The target was a bacterial protein of the gluconate 2-dehydrogenase subunit 3 family, or possibly one domain of it. Its site combined a helix rich in basic side chains, a stretch of leucine, proline and small hydroxyl-bearing residues, and adjoining loops.

Target sequence: MERDFFTRRTFLHLLKSSASKSAIYLSLPTILSACQDARKNQLAETAFRNLSQTEALEFDAIAERILPATDSPGAREAGVVYFFDNVLEDRIEALNILTNGLLELQKNTVSEFNSPFFHSLSPLEQDQLLKSIENTEFFLTARYLTIAGMFALPEYGGNKNLVGDKLIGFEDHLGWTTPFGHYDADYMEKGE

Starting minibinder, 63 residues: MNEEEAEELLFEALDYVDEVEEKTDDPKEIEEAEKNLDDLIDLAIKVGKKGKKERKKAKKEFQ

Predicted structure:
């Protein structure tokens, strides 16, 4: 059973704390404006400008493990990968950190699971690989950007606590806090 | 206004909504505080778009 724990306010505080662990800092004005553009690009299915199609598929899968779908939309439905593409255009150092880290993740995907693509793995296999890199600059930057990109959803961006109503009030489990899905491997095994 | 100043105001407005919700059950007071936050979010979006345009202009001038 998944706990939904975030109001818009709590989510903004999580974003602020995750920024200190990221290789990149984005101001709230930058995040909010980029989310608006990312939503537009998602709805129009605009081609990616800074990520290849393969890279976008991989980051889409990574983001969904960081913030999985529950009763509320996860990072995939939020179109977080369009947010990644948008904010990386002018940020070559962050782009390089993410693309180089992805190459390393893909090498681990091959060596541990004999698959060329992370997005092809089961959620359990994906969580296993991400747990091994959870303290890296790559993962922490991807996590920060995933949290930031969630504001593309109408539920999070600029509206009342509609998101909070859907994310809070199911079950009070102190040990199960989204977006730490990879730390909640027991949840993934049980919450199927 | 710059992005840092807009962000500070936005976090202050967020804290204010939290304070109002703690002190009252009156939905009108909560709604007014949330409208103020929404107005600042709209402002922050405009500030962010302006900042992006300024960064693009700066890059173009160095080419």
């Amino acid at each position: 059973m998944e706990r939904d724990f975030f109001t818009r306010r709590t989510f903004l505080h999580l974003l602020k704390s995750s920024a200190s662990k990221s290789a990149i800092y984005l101001s709230l004005p930058t995040i909010l404006s980029a989310c608006q553009d990312a939503r537009k690009n998602q709805l129009a299915e605009t081609a990616f400008r800074n990520l290849s199609q393969t890279e976008a598929l991989e980051f889409d899968a990574i983001a969904e493990r960081i913030l999985p779908a529950t009763d509320s939309p996860g990072a995939r439905e939020a179109g977080v990968v369009y947010f990644f593409d948008n904010v990386l255009e002018d940020r070559i150092e962050a782009l390089n950190i993410l693309t180089n880290g992805l190459l390393e993740l893909q090498k681990n995907t091959v060596s541990e699971f004999n698959s060329p693509f992370f997005h092809s793995l089961s959620p359990l296999e994906q969580d296993q690989l991400l747990k091994s890199i959870e303290n890296t600059e790559f993962f922490l930057t991807a996590r920060y950007l995933t949290i930031a990109g969630m504001f593309a959803l109408p539920e999070y961006g600029g509206n009342k606590n509609l998101v909070g109503d859907k994310l809070i009030g199911f079950e009070d489990h102190l040990g199960w806090t989204t977006p730490f899905g990879h730390y909640d491997a027991d949840y993934m095994e049980k919450g199927e | 206004m710059n992005e840092e100043e807009a962000e500070e105001l936005l976090f202050e407005a967020l804290d204010y909504v939290d304070e109002v919700e703690e002190k009252t059950d009156d939905p009108k007071e909560i709604e007014e505080a949330e409208k103020n936050l929404d107005d600042l979010i709209d402002l922050a979006i405009k500030v962010g778009k302006k900042g992006k345009k300024e960064r693009k202009k700066a890059k173009k001038e160095f080419q």

The binder's first helix placed Glu3 and Glu7 against the target segment from Tyr25 to Thr30, and Leu10 and Phe11 against target Leu28. Its second helix laid Ile41 and Ile45 on target Leu32, while acidic residues from both helices paired with target Arg8 and Arg9. All structures and outcomes described here came from computation, not from experiment. Each mutant was compared with the reference, the best design up to that point.

With Glu34Asp/Ile41Tyr/Gly48Asp applied to the starting design, predicted binding was reduced. Tyr41 hydrogen-bonded to the backbone of target Gly157, and Asp48 to target Thr30 and Ser33. However, the binder shifted, and target Arg9 lost its salt bridges to binder positions 21 and 34 and its packing against Leu14 and Val17. The new bonds apparently did not repay those losses.

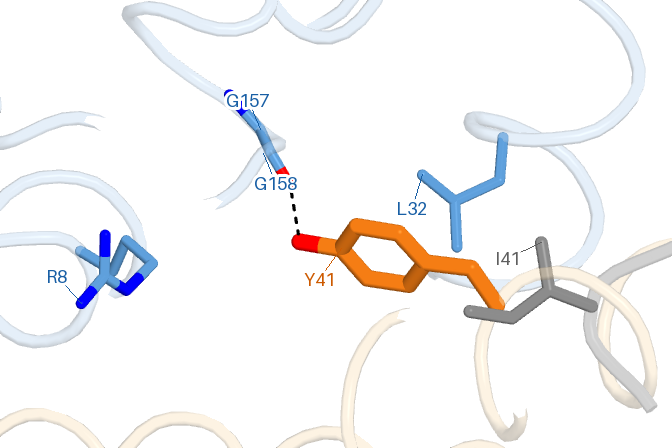
Ile41Tyr near target Arg8, Leu32 and Gly157, with the old side chain gray, the new one orange and target residues blue. Each close-up shows one of several predicted models, with close polar atoms joined by dashes; the text goes by what most predictions agree on, which may be fewer bonds.

Phe11Leu, placed in the starting design, shifted modelled binding favorably. The phenylalanine had rested on target Lys16 and Leu28, whereas the leucine lay against target Leu12 and Leu28. This aliphatic fit seemed to outweigh the loss of the bridge from Glu34 to target Arg9, and the mutant became the reference.

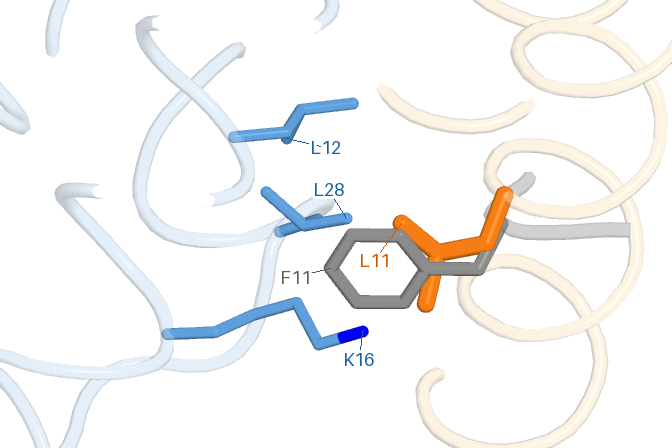
Phe11Leu with target Leu12, Lys16 and Leu28.

Glu7Ser/Leu11Arg/Asp18Ile made computed binding much weaker. Ser7 kept a hydrogen bond to the backbone of target Leu28 but lost the one to target Tyr25. Arg11 gave up the packing on both target leucines, and Ile18 could not replace the salt bridge from Asp18 to target Arg9. Any of these losses could have contributed.

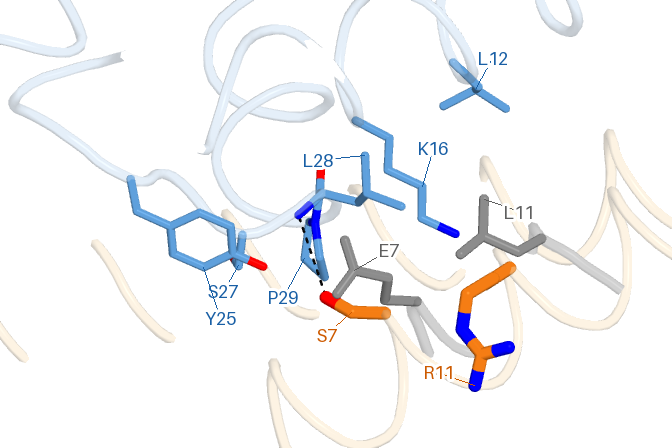
Glu7Ser and Leu11Arg with target Leu12, Lys16, Tyr25 and Leu28.

The Glu7Asp/Asp38His/Ala44Phe change severely hurt predicted binding. The binder could no longer be placed reliably, so no new contacts could be read. Removing an acid near target Arg8 or crowding target Pro29, where Ala44 had sat, were plausible causes, but this mutant could not separate the three substitutions.

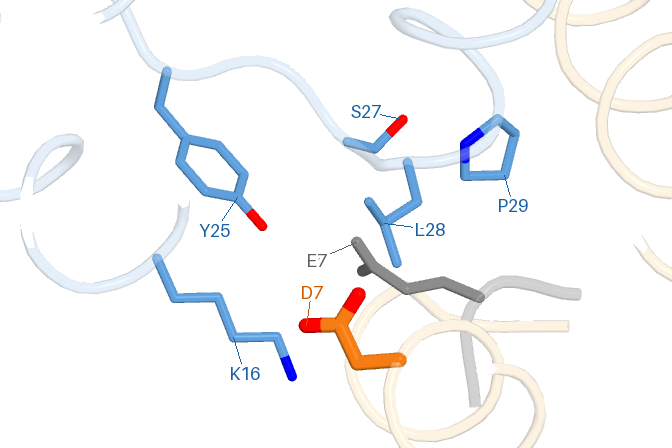
Glu7Asp with target Tyr25, Ser27, Leu28 and Pro29.

With Leu11Asp/Glu29Lys/Ile41Met in place, modelled binding was about the same as for the reference, which was retained. In a shifted pose, Asp11 exchanged hydrophobic packing for a salt bridge to target Lys16. Met41 settled against target Arg8, Leu32, Phe151 and Gly157, a patch the isoleucine had only grazed, while Lys29 made no lasting contact. Gains and losses may have cancelled.

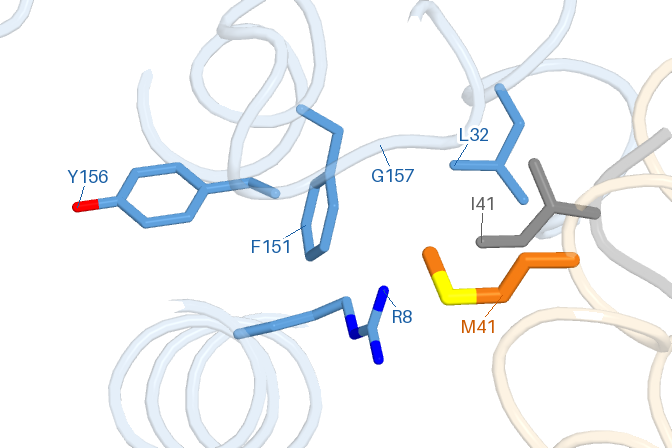
Ile41Met with target Arg8, Leu32, Phe151 and Gly157.

In silico, Glu3Ala/Ala6Ile/Ile45Val lowered affinity sharply. Val45 kept the isoleucine's partners and Ile6 made fuller contact with target Pro29, but Ala3 could not hydrogen-bond to target Ser27 and Thr30. The binder also moved, and Glu7 lost its bond to the target backbone. Removal of the Glu3 carboxylate was the likeliest cause.

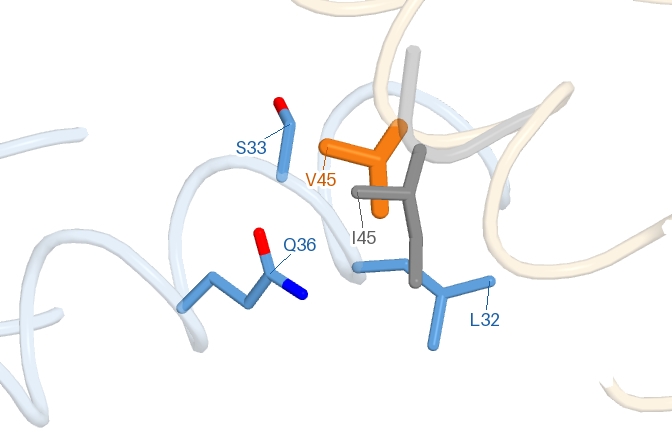
Ile45Val with target Leu32, Ser33 and Gln36.

With Glu3Asp/Asp18Asn/Arg55Gly applied, binding was predicted to be greatly reduced. The shorter Asp3 reached target Ser27 but not Thr30, and neutral Asn18 lost the salt bridge to target Arg9. Gly55 removed a positive charge near target Arg91, although glycine also tends to destabilize helices. Reach, charge and helix stability may all have mattered.

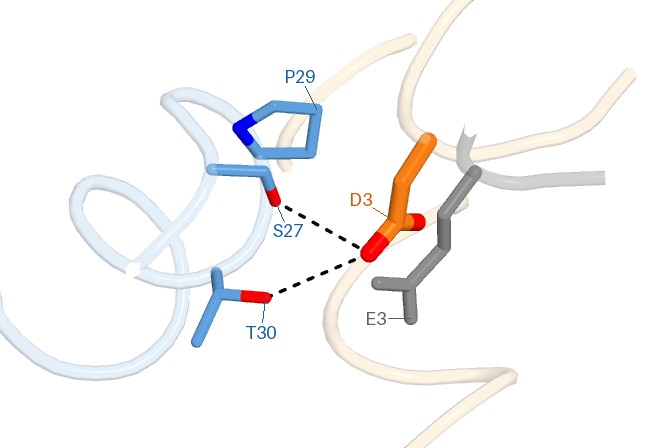
Glu3Asp with target Ser27, Pro29 and Thr30.

Glu22Trp, placed in the reference, left computed binding about where it was and was not kept. Neither side chain made steady contact with the target. The pose shifted, bringing Glu34 and Leu37 onto target Arg9 and taking Ile45 off target Ser33, without evident net benefit.

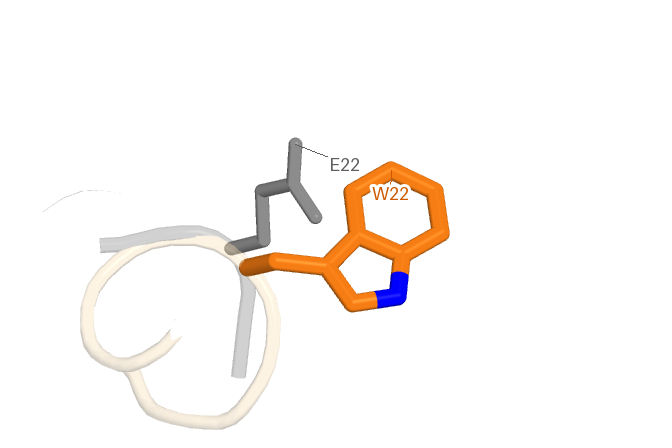
Glu22Trp, with the old binder laid onto the new pose and no target residue close enough to draw.

Glu7Asp alone made predicted binding stronger and was carried forward. Aspartate preserved the hydrogen bonds to target Tyr25 and the Leu28 backbone, while its packing moved from target Leu28 to Pro29. Elsewhere, Asp15 paired with target Lys16, Glu34 paired with target Arg9, and Leu37 met target Leu12, so the benefit may have been partly indirect. The earlier failure of Glu7Asp/Asp38His/Ala44Phe therefore probably arose from its other substitutions or from the combination.

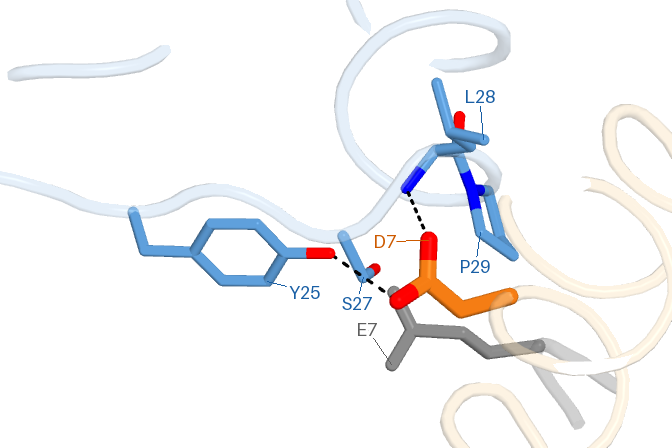
Glu7Asp beside target Tyr25, Ser27, Leu28 and Pro29.

The Glu34Leu/Leu37Ala/Arg55Lys change hurt modelled binding badly and left no dependable pose. In the reference, Glu34 had paired with target Arg9 and Leu37 had covered target Arg9 and Leu12, whereas Arg55 hardly met the target. Losing both charge and packing around one arginine was a reasonable, though unproven, explanation.

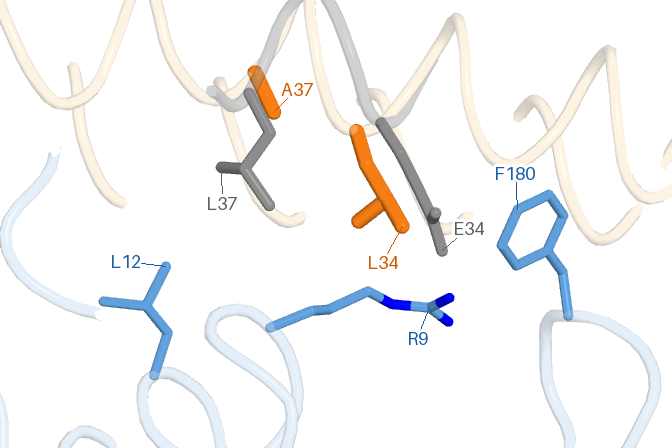
Glu34Leu and Leu37Ala laid onto the earlier pose, with target Arg9, Leu12 and Phe180.

With Asp38Ser in place, expected binding was far weaker than for the reference. Aspartate had formed a salt bridge with target Arg8, but serine only brushed that residue and target Phe5. Leu37 also slipped off target Leu12. As a single substitution, this was good evidence that position 38 needed its charge.

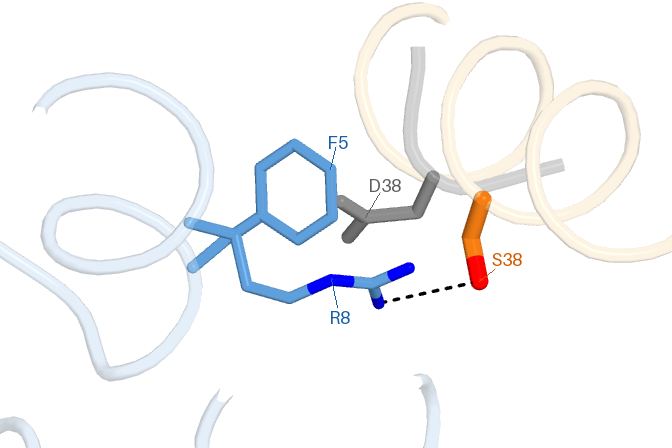
Asp38Ser with target Phe5 and Arg8.

In silico, Glu34Ile lowered affinity. The isoleucine lay against target Phe5 but forfeited the salt bridge to target Arg9, suggesting that a nonpolar contact was worth less here than an ion pair.

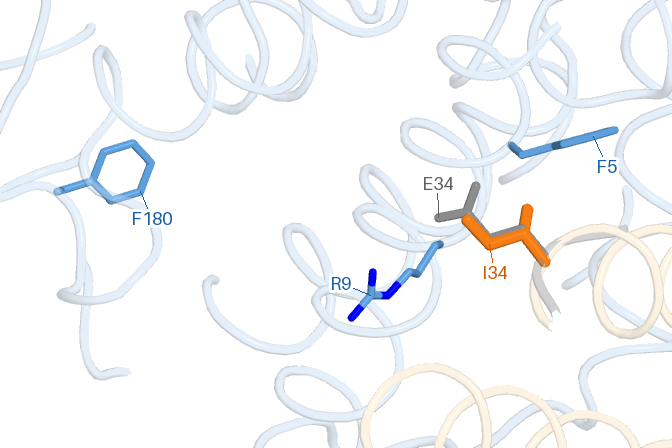
Glu34Ile with target Phe5, Arg9 and Phe180.

With Ile30Ala applied, predicted binding fell steeply. Neither residue touched the target consistently, and the only loss was the packing of Asp7 on target Pro29. The contacts did not explain so large an effect; the isoleucine may have supported the binder's own fold.

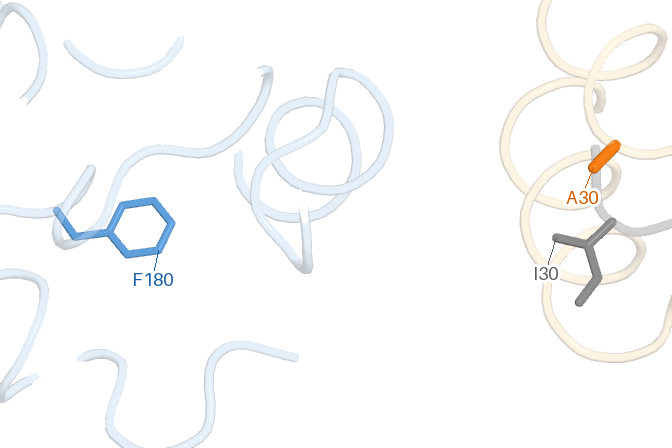
Ile30Ala with target Phe180.

Asp7Glu/Asp15Lys/Lys49Gln, placed in the reference, shifted computed binding unfavorably. Glu7 retained the aspartate's hydrogen bonds and Gln49 gained one to target Gln36, but Lys15 lost the salt bridge to target Lys16. Both that charge reversal and the undoing of Glu7Asp could have contributed.

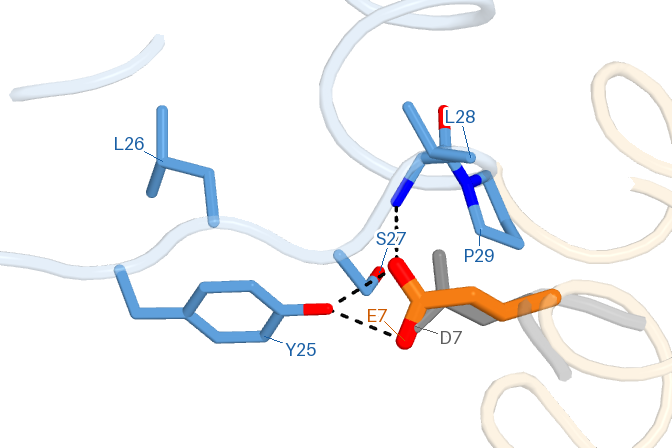
Asp7Glu with target Tyr25, Ser27, Leu28 and Pro29.

Asp7Glu/Glu21Val/Ile45Arg made predicted binding stronger, and this mutant became the reference. Arg45 lay along target Leu32, Ser33 and Gln36 and added a hydrogen bond to the backbone of target Gly157, which an isoleucine side chain cannot make. The binder shifted, seating Ile41 on target Leu32 and Gly157 and Leu14 on target Arg9. These gains apparently outweighed the loss of salt bridges from positions 15 and 21 and of the bond from position 7 to the target backbone, though no single substitution could be credited.

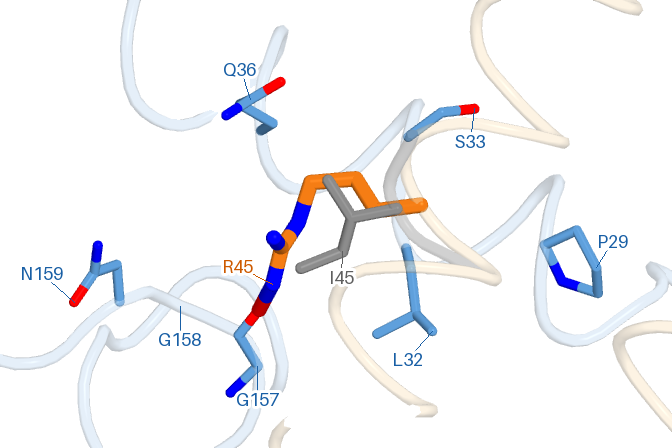
Ile45Arg with target Leu32, Ser33, Gln36 and Gly157.

This last mutant was the best overall and was predicted to bind far better than the starting design, with a confidently modelled interface. Because position 7 had returned to glutamate, its net substitutions were Phe11Leu/Glu21Val/Ile45Arg.

Final sequence: MNEEEAEELLLEALDYVDEVVEKTDDPKEIEEAEKNLDDLIDLARKVGKKGKKERKKAKKEFQ

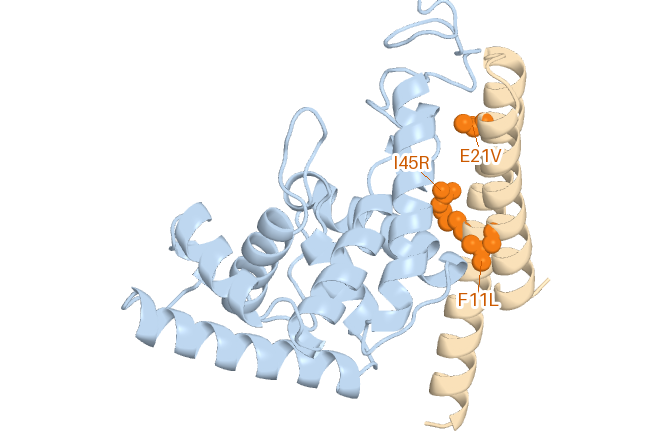
The final complex, with the target pale blue, the binder pale orange and the side chains that differ from the start as orange spheres.

Overall, the predictions favored a hydrophobic center flanked by acids. On one side, binder Asp38, Glu34 and Asp18 engaged target Arg8 and Arg9, with single substitutions supporting the first two. On the other, Glu3 reached target Ser27 and Thr30, and an acid at position 7 bonded to target Tyr25; aspartate did better in the direct comparison, although the best design carried glutamate. Between them, Leu10, Leu11, Leu14, Leu37 and Ile41 covered target Leu12, Leu28 and Leu32, with leucine preferred to phenylalanine at position 11. In the best combination, a long hydrogen-bond donor at position 45 reached the target's Gly157 loop. The predictions argued against removing the charge at position 34 or 38, against trimming Ile30 to alanine despite its lack of steady contact, and, less certainly, against shortening Glu3 or neutralizing Asp18.